Q: What are the two sequences?

A: The target is a DUF2935 domain-containing protein from Neobacillus massiliamazoniensis: MTPTFFNHMVNETEEAMRVFAALTSSQLPSPGPTIHQHLLWLQTAYGHAAGLTDEFDLVEKSWKNKSSEFEWYFQTFYIKAVGLAGYMRTQLAEFPALRRFNQEVNTILLLFMKFLSEVEELFAGKELQATFSQLILDHMYREECYYLTKLSQAAAGVPCPNCDPTKPRAGY

The starting binder is a nanobody: QVQLVESGGGLVQAGGSLRLSCAASGFTGNPYVTYWYRQAPGKEREWVAAILSLFGLTEYADSVKGRFTISRDNAKNTVYLQMNSLKPEDTAVYYCYVLRIKEYWGQGTQVTVSA

Structure prediction before any mutation:
């Protein structure tokens, strides 16, 4: 288990615990601005891209470069999300910079999910050398779908995604 | 210096086609995403399409899927937006946008679709 996977699991558990604690105290969860979802799920997306880069065989340099490109985007977006978090302490739920950011993230996630689908297809066809599995690729895809789902629920300008985070796409 | 210059806008009848160009200069090193946005009078800018700089993966807004195609010519460092089956609702100023650490916008090119 890589440090990235461990941190990923910790982050997901912390989110569930935060929501559960709010519900059990008879408090509604914070009117969860999209920034919280970004701070949680951009680190996860980075970890997925970094994991792919590590798991492609050394002979697959072109594919390593492609997943590394997504690492750079997710890291850059995370830095922006931290910068925007200050506006959440000022009670702004929506503002122009956040609306643009929500769209930018939505776009890059759709592109990453297309990338994951392409990798999954080629790996299943034995056209790629890598150490990941179909199960891991499907897990990554469904978590990005979940992130898009949460984003569409919290932000009026983000459409509901065309995916189901609760259904495995590939045979197990 | 980083520069983005859009071209190819104009007046066209409904059902017609236009091809927009975004010539980029000064981008070296790190990868970037090129976006097309558009802004109709009295409305906020809205996303239209995106393409990755390195391997050309693309995505589109639902309102333009099947009608618009974004593409890249790396030799010319130019991104294109081929717009087919144009509708009056497509009338807007179209902007090229690049996101890296900073945000870079072109000046915009006007597209007008008459009924």
């Amino acid at each position: 288990m890589t440090p990235t996977f461990f941190n990923h699991m910790v982050n997901e558990t912390e989110e569930a615990m935060r929501v559960f604690a709010a519900l059990t105290s008879s408090q509604l969860p914070s009117p969860g601005p999209t920034i919280h979802q970004h701070l949680l799920w951009l680190q996860t997306a980075y970890g997925h891209a970094a994991g792919l880069t590590d798991e492609f065989d050394l002979v697959e340099k072109s594919w390593k470069n492609k997943s590394s490109e997504f690492e750079w985007y997710f890291q850059t977006f995370y830095i922006k999300a931290v910068g925007l978090a200050g506006y959440m302490r000022t009670q702004l739920a929506e503002f122009p910079a956040l609306r643009r950011f929500n769209q930018e993230v939505n776009t890059i996630l759709l592109l990453f999910m297309k990338f994951l689908s392409e990798v999954e297809e080629l790996f299943a066809g034995k056209e790629l050398q890598a150490t990941f599995s179909q199960l891991i690729l499907d897990h990554m895809y469904r978590e990005e779908c979940y992130y898009l789902t949460k984003l569409s629920q919290a932000a009026a300008g983000v459409p509901c995604p065309n995916c189901d985070p609760t259904k495995p796409r590939a045979g197990y | 210096q980083v520069q983005l210059v859009e071209s190819g806008g104009g007046l066209v009848q409904a059902g017609g086609s236009l091809r927009l160009s975004c010539a980029a200069s000064g981008f070296t090193g790190n990868p970037y995403v090129t976006y097309w946005y558009r802004q109709a009078p009295g409305k906020e800018r809205e996303w239209v399409a995106a393409i990755l700089s390195l391997f050309g993966l693309t995505e589109y807004a639902d309102s333009v899927k099947g009608r618009f195609t974004i593409s890249r010519d790396n030799a010319k460092n130019t991104v294109y937006l081929q717009m087919n089956s144009l509708k009056p609702e497509d009338t807007a100023v179209y902007y090229c946008y690049v996101l890296r650490i900073k945000e870079y916008w072109g000046q915009g090119t006007q597209v007008t679709v008459s009924a």

Q: Where does it sit?

A: On a helical surface of the target, where Phe70, Trp72, Tyr73, Phe77, Leu111 and Phe115 lie among charged residues such as Glu69, Lys80, Glu104 and Lys114. Numbering is sequential along each chain, not by an antibody scheme. All structures and outcomes here come from computation, and none has been measured.

Q: The first round swaps the binder's alanine 50 to glycine and phenylalanine 55 to methionine, both in CDR2. What happens?

A: Predicted affinity falls sharply. Met55 keeps the ring's neighbors on the target, Lys66, Glu69, Phe70 and Phe115, but Gly50 gives up a faint touch on Thr107, and the binder's Leu57 comes away from Leu111, Lys114 and Phe115. Two more flexible residues may loosen the loop. The starting design remains the running best.

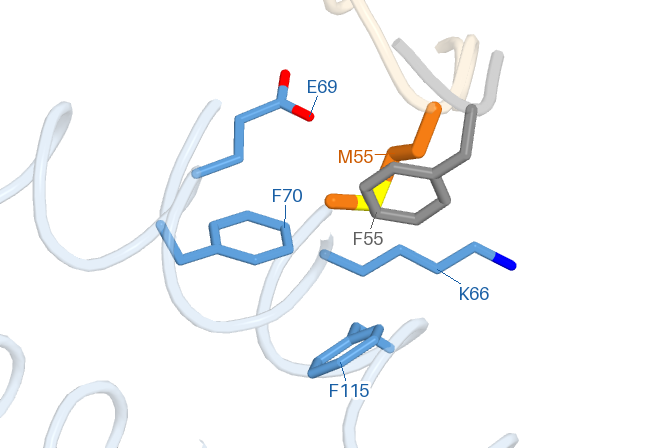
Phenylalanine 55 to methionine beside Lys66, Glu69, Phe70 and Phe115, with the old side chain gray, the new one orange and target residues blue. Each close-up shows one of several predicted models, with close polar atoms joined by dashes; the text goes by what most predictions agree on, which may be fewer bonds.

Q: What about leucine 54 to arginine in CDR2, with isoleucine 101 to arginine in CDR3?

A: The pair is predicted to strengthen binding and is carried forward. Arg54 lies against the target's Glu69, as leucine did, while Arg101 finds no steady partner. A positive charge near that glutamate plausibly helps, though no salt bridge appears and neither swap is tried alone.

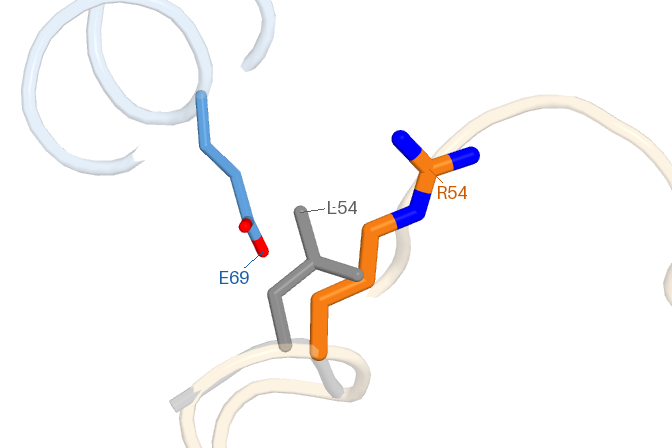
Leucine 54 to arginine beside the target's Glu69.

Q: And tyrosine 32 to aspartate, in CDR1?

A: It is strongly disfavored by the calculation. The backbone hydrogen bond to the target's Tyr73 disappears, and the binder's Asn30 and Pro31 leave the target's Trp72. Aspartate also puts a negative charge near Glu69, so repulsion may be displacing the loop.

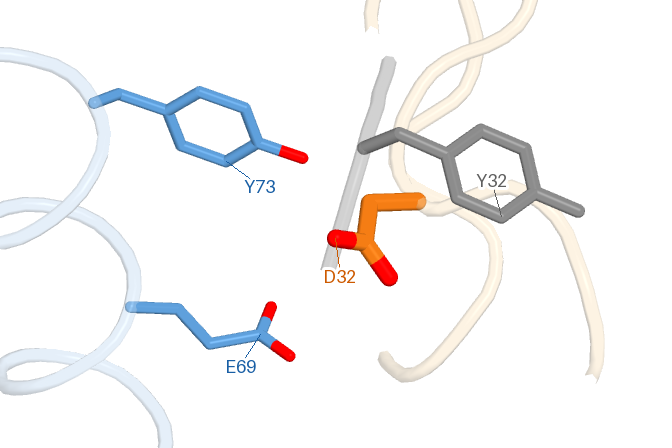
Tyrosine 32 to aspartate with the target's Glu69 and Tyr73.

Q: How does leucine 99 to phenylalanine fare in CDR3?

A: It underperforms in silico by a wide margin. Leucine rested on the target's Phe77 and Glu104; the ring instead meets Thr76, Phe77 and Lys80. CDR1 gains contacts through Val33 but loses Trp72, suggesting that the rigid ring forces an unhelpful rearrangement.

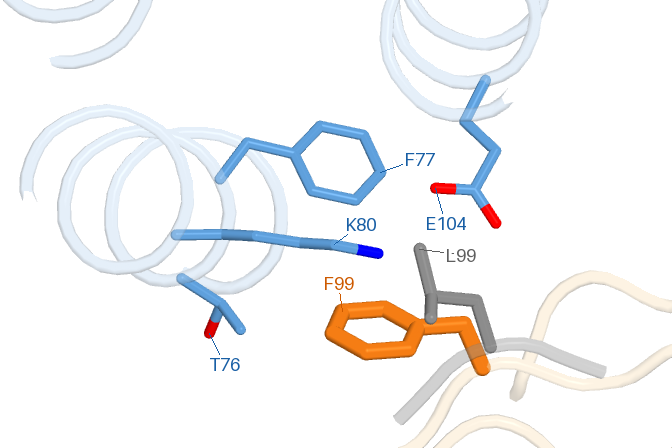
Leucine 99 to phenylalanine among the target's Thr76, Phe77, Lys80 and Glu104.

Q: What about leucine 57 to tryptophan and glutamate 59 to tyrosine, in CDR2?

A: They are predicted to destabilize the complex greatly, and the binder cannot be placed reliably. In the running best, Leu57 fits against the target's Leu111, Lys114 and Phe115, and Glu59 pairs with Lys114. Crowding and the lost salt bridge are possible causes.

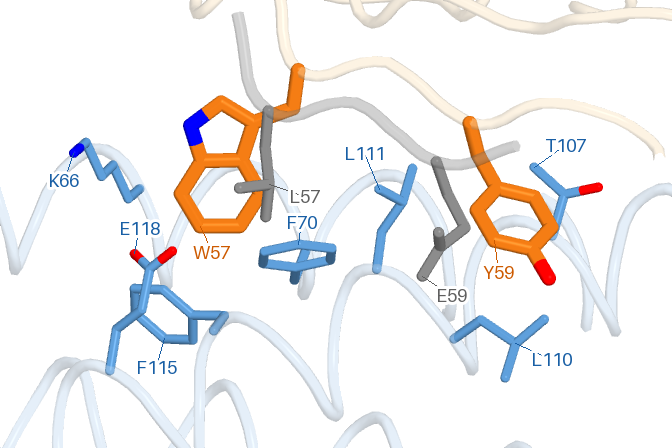
Leucine 57 to tryptophan and glutamate 59 to tyrosine near the target's Leu110, Leu111 and Phe115.

Q: Next come tyrosine 35 to phenylalanine, phenylalanine 55 to tryptophan, glutamate 59 to leucine and leucine 99 to isoleucine. What do they do?

A: Predicted affinity falls. All four still touch the target, but Leu59 cannot form glutamate's salt bridge with Lys114, and the binder's Leu57 loses the target's Phe115, which Trp55 now contacts. Extra hydrophobic surface apparently fails to compensate, though no single swap can be blamed.

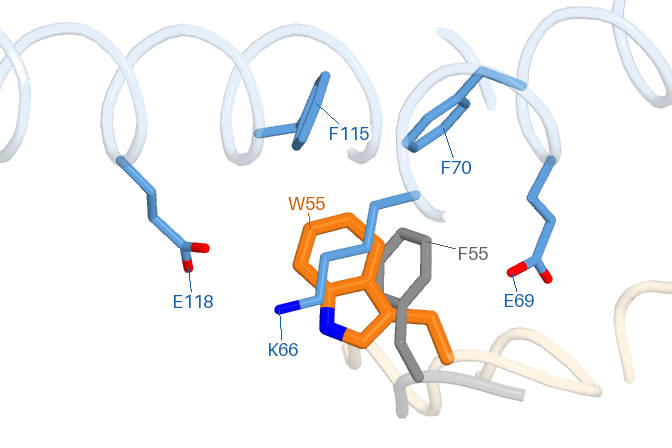
Phenylalanine 55 to tryptophan with the target's Lys66, Glu69, Phe70 and Phe115.

Q: And tyrosine 32 to phenylalanine, tyrosine 35 to histidine, leucine 57 to isoleucine and leucine 99 to proline?

A: This set is predicted to weaken binding considerably. The nanobody shifts: Pro99 moves from the target's Phe77 and Glu104 to Tyr73, Ile57 lacks leucine's contact with Leu111, and CDR1 leaves Trp72. Phe32 gains packing but loses its backbone hydrogen bond. Proline may reshape CDR3, but that effect is not isolated.

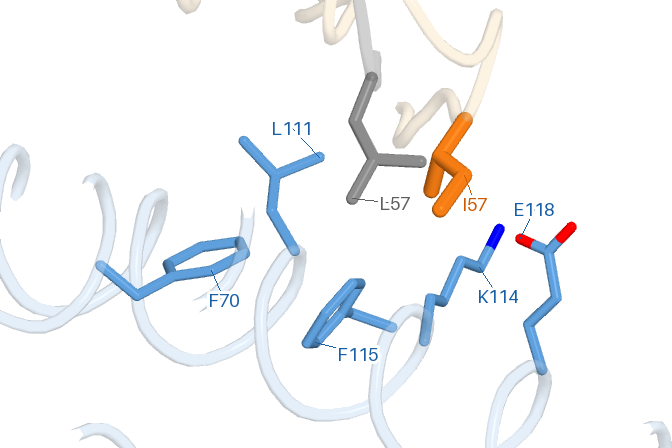
Leucine 57 to isoleucine near the target's Leu111, Lys114 and Phe115.

Q: What follows from alanine 50 to serine, leucine 52 to tyrosine, arginine 54 to phenylalanine and leucine 57 to phenylalanine, all in CDR2?

A: The calculation heavily disfavors them and finds no dependable binding position. Leu52 had nestled against the target's Phe70, Tyr73 and Leu111, with Leu57 alongside. Rings may be too large there, and the positive charge near Glu69 is gone too.

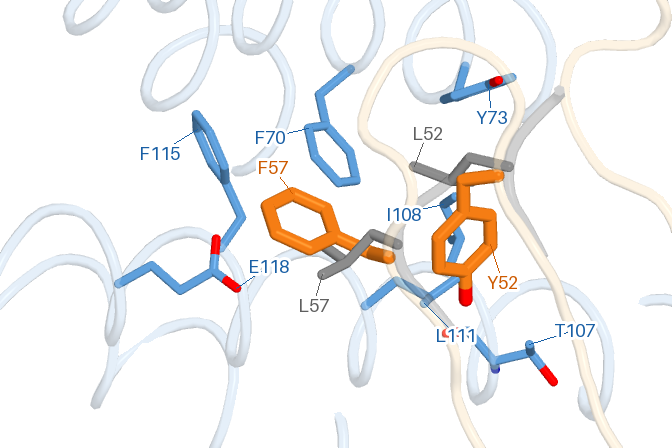
Leucine 52 to tyrosine and leucine 57 to phenylalanine, laid onto the earlier pose near the target's Phe70, Tyr73, Leu111 and Phe115.

Q: How about tyrosine 35 to arginine with alanine 50 to glycine?

A: Predicted affinity drops steeply, and the arrangement of the complex is uncertain. Both original residues faced the target's Thr107. Burying a charge there could be costly, but Gly50 also featured in the first round and may share the blame.

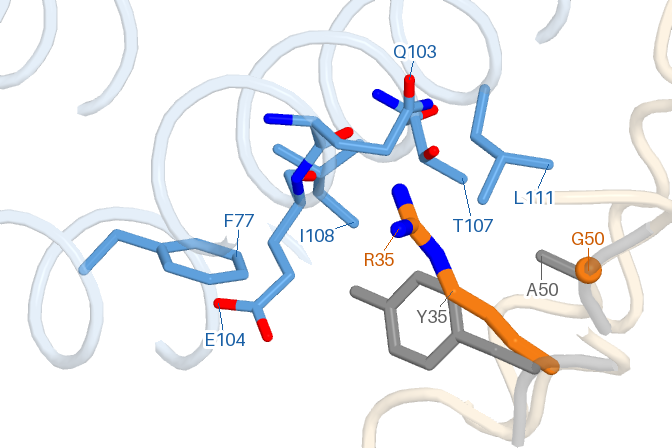
Tyrosine 35 to arginine and alanine 50 to glycine, laid onto the earlier pose near the target's Glu104, Thr107 and Leu111.

Q: And leucine 52 to threonine with phenylalanine 55 to tryptophan?

A: The pair underperforms in silico. Thr52 only grazes the target's Tyr73 and Leu111, and both new residues lose Phe70. Trp55 gains a hydrogen bond to Glu69, but the binder's Leu57 slides off Leu111, Lys114 and Phe115 onto Phe70. The hydrophobic patch seems less well filled.

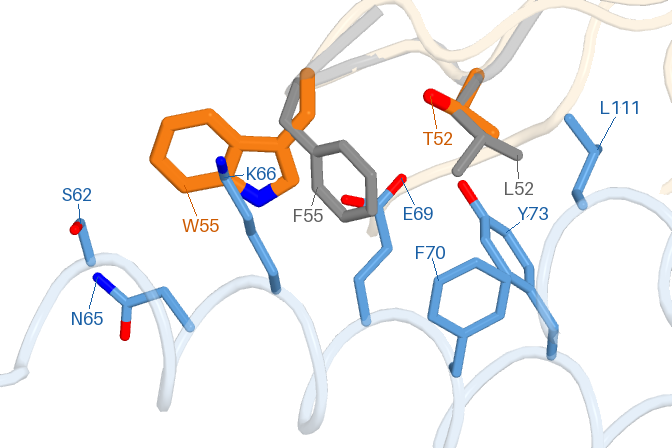
Leucine 52 to threonine and phenylalanine 55 to tryptophan with the target's Glu69, Phe70, Tyr73 and Leu111.

Q: What does leucine 99 to arginine do?

A: It is predicted to stabilize the complex and joins the running best. Arginine gives up leucine's packing on the target's Phe77 but forms a salt bridge with Glu104, which apparently outweighs the nearby positive charge of Lys80. Phenylalanine, isoleucine and proline could not offer that pairing.

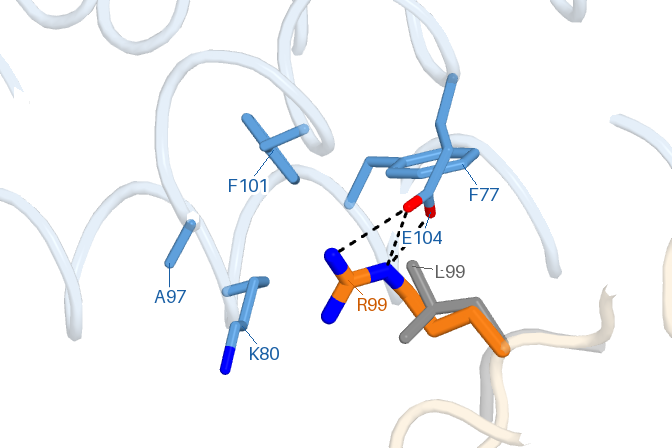
Leucine 99 to arginine with the target's Phe77, Lys80 and Glu104.

Q: What about proline 31 to arginine and valine 33 to isoleucine, in CDR1?

A: Predicted affinity rises, and both are kept. Arg31 retains proline's contacts with the target's Glu69, Trp72 and Tyr73, and Ile33 stays on Tyr73. The binder's Asn30 leaves Trp72, but its Arg54 now forms a salt bridge with Glu69, so the benefit may be partly indirect.

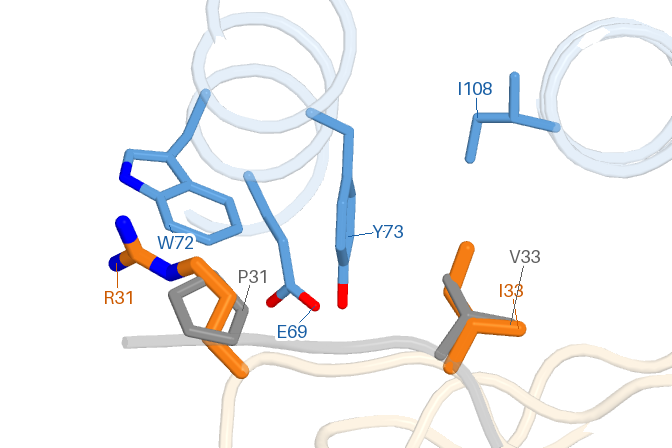
Proline 31 to arginine and valine 33 to isoleucine beside the target's Glu69, Trp72 and Tyr73.

Q: And tyrosine 35 to asparagine with threonine 58 to serine?

A: Predicted binding is essentially unchanged, so the running best stands. Tyr35 had been lying against the target's Glu104 and Thr107, while asparagine only brushes Thr107, suggesting the ring is dispensable. Ser58 preserves the hydrogen bond to Lys114, as expected for a bond made through backbone.

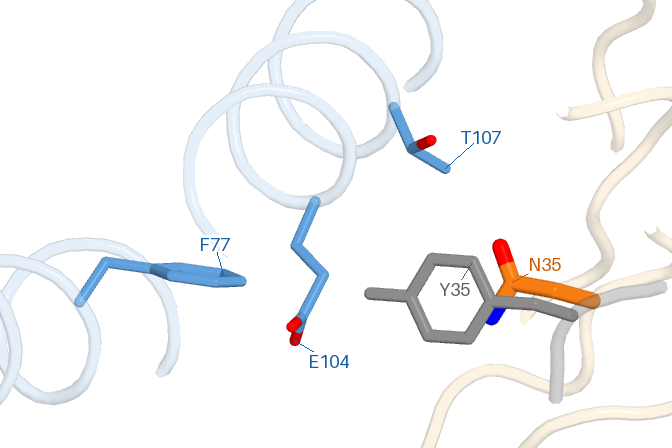
Tyrosine 35 to asparagine near the target's Phe77, Glu104 and Thr107.

Q: How do arginine 31 to serine and arginine 54 to leucine fare?

A: They are predicted to weaken binding markedly. Ser31 no longer reaches the target's Trp72 or Tyr73, and Leu54 forfeits the Glu69 salt bridge. The binder's Tyr32 and Leu52 also lose their hold on Tyr73. Long, positive side chains around Glu69 probably help seat both loops.

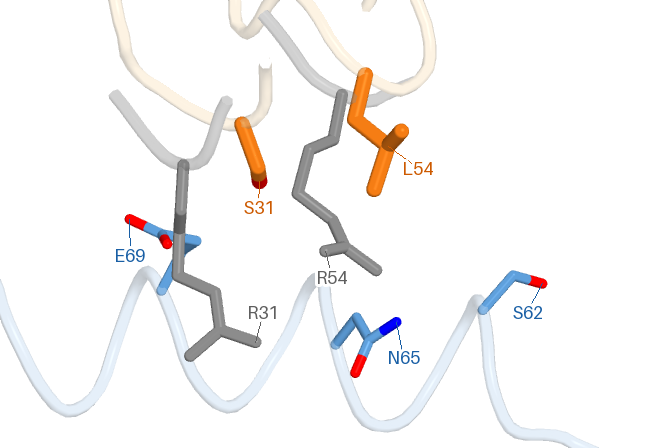
Arginine 31 to serine and arginine 54 to leucine near the target's Ser62, Asn65 and Glu69, with the old binder laid onto the new pose.

Q: What about tyrosine 32 to arginine, tyrosine 35 to asparagine, serine 53 to tryptophan and arginine 100 to serine?

A: Together they outperform the running best in silico and are all carried forward. Arg32 keeps the backbone hydrogen bond to the target's Tyr73. Asn35 and Ser100 touch the target only lightly, and Trp53 has no steady partner. Elsewhere, the binder's Arg99 gains Phe77 and its Arg101 gains Trp72, though Arg31 loses Tyr73. CDR3 may settle better, but the contacts do not identify the responsible swap.

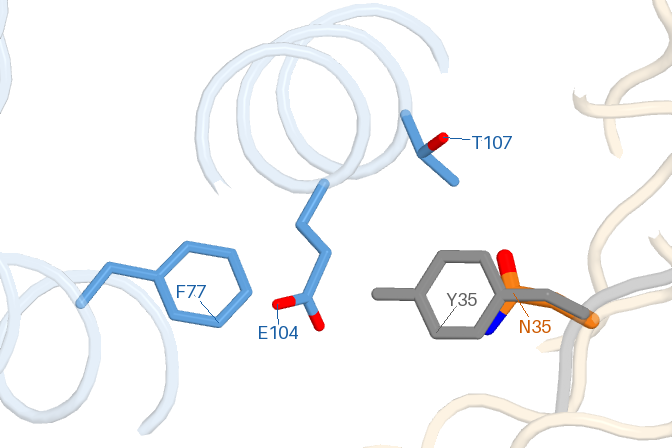
Tyrosine 35 to asparagine with the target's Phe77, Glu104 and Thr107.

Q: And phenylalanine 55 to isoleucine?

A: Predicted affinity holds about level, and the swap is not kept. Isoleucine covers the same target residues, Lys66, Glu69 and Phe70, although the binder's Leu57 loses Leu111. An aromatic ring seems unnecessary here.

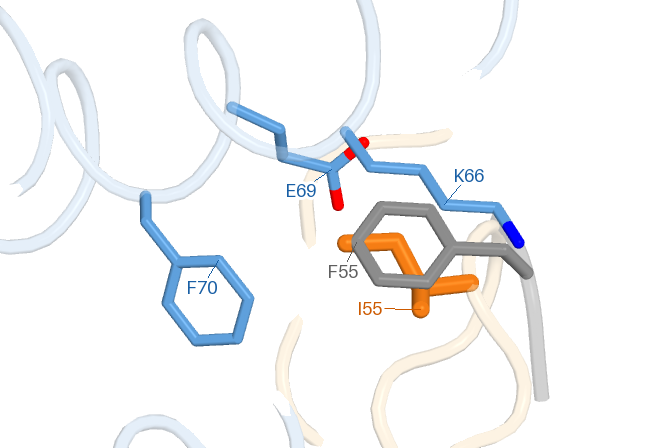
Phenylalanine 55 to isoleucine against the target's Lys66, Glu69 and Phe70.

Q: What does glutamate 103 to threonine do in CDR3?

A: The calculation shows no real preference, so glutamate stays. Threonine removes both a salt bridge with the target's Arg100 and an unfavorable closeness to its Glu104. The two effects may cancel.

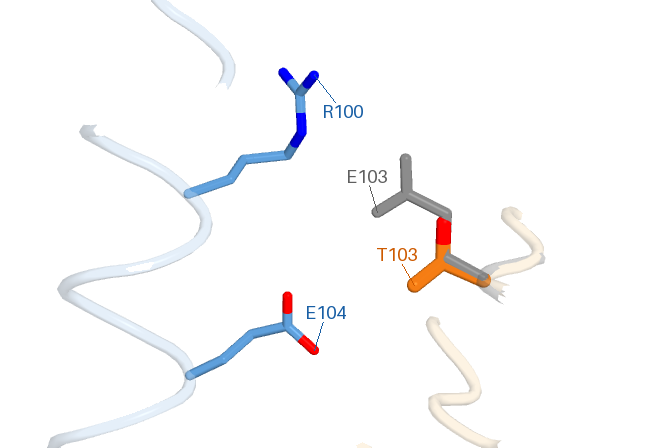
Glutamate 103 to threonine near the target's Arg100 and Glu104.

Q: Which design is best overall?

A: The one from round fifteen, which far outperforms the start in silico and has a confidently modelled interface: QVQLVESGGGLVQAGGSLRLSCAASGFTGNRRITNWYRQAPGKEREWVAAILWRFGLTEYADSVKGRFTISRDNAKNTVYLQMNSLKPEDTAVYYCYVRSRKEYWGQGTQVTVSA

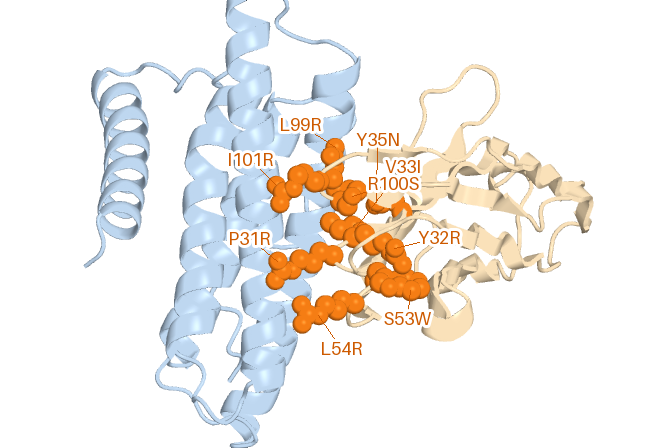
The final complex, with the target pale blue, the binder pale orange and side chains that differ from the start as orange spheres.

Q: So what does this target want from a binder?

A: The predictions favor a snug hydrophobic center bordered by complementary charges. The binder's Leu52, Leu57 and a phenylalanine or isoleucine at 55 cover the patch around the target's Phe70, Leu111 and Phe115. Ile33 and the backbone at 32 hold Tyr73, the backbone at 58 meets Lys114, and framework Trp47 rests on Thr107.

Around that center, they favor arginine at 99 for the target's Glu104 and at 31 and 54 near Glu69, though only 99 is supported by a single swap. Binder positions 35 and 103 tolerate smaller polar residues. The predictions argue against aspartate at 32 and phenylalanine at 99. Less certainly, since these came with other swaps, they discourage rings at 52 and 57, tryptophan at 55, glycine at 50 and replacing Glu59.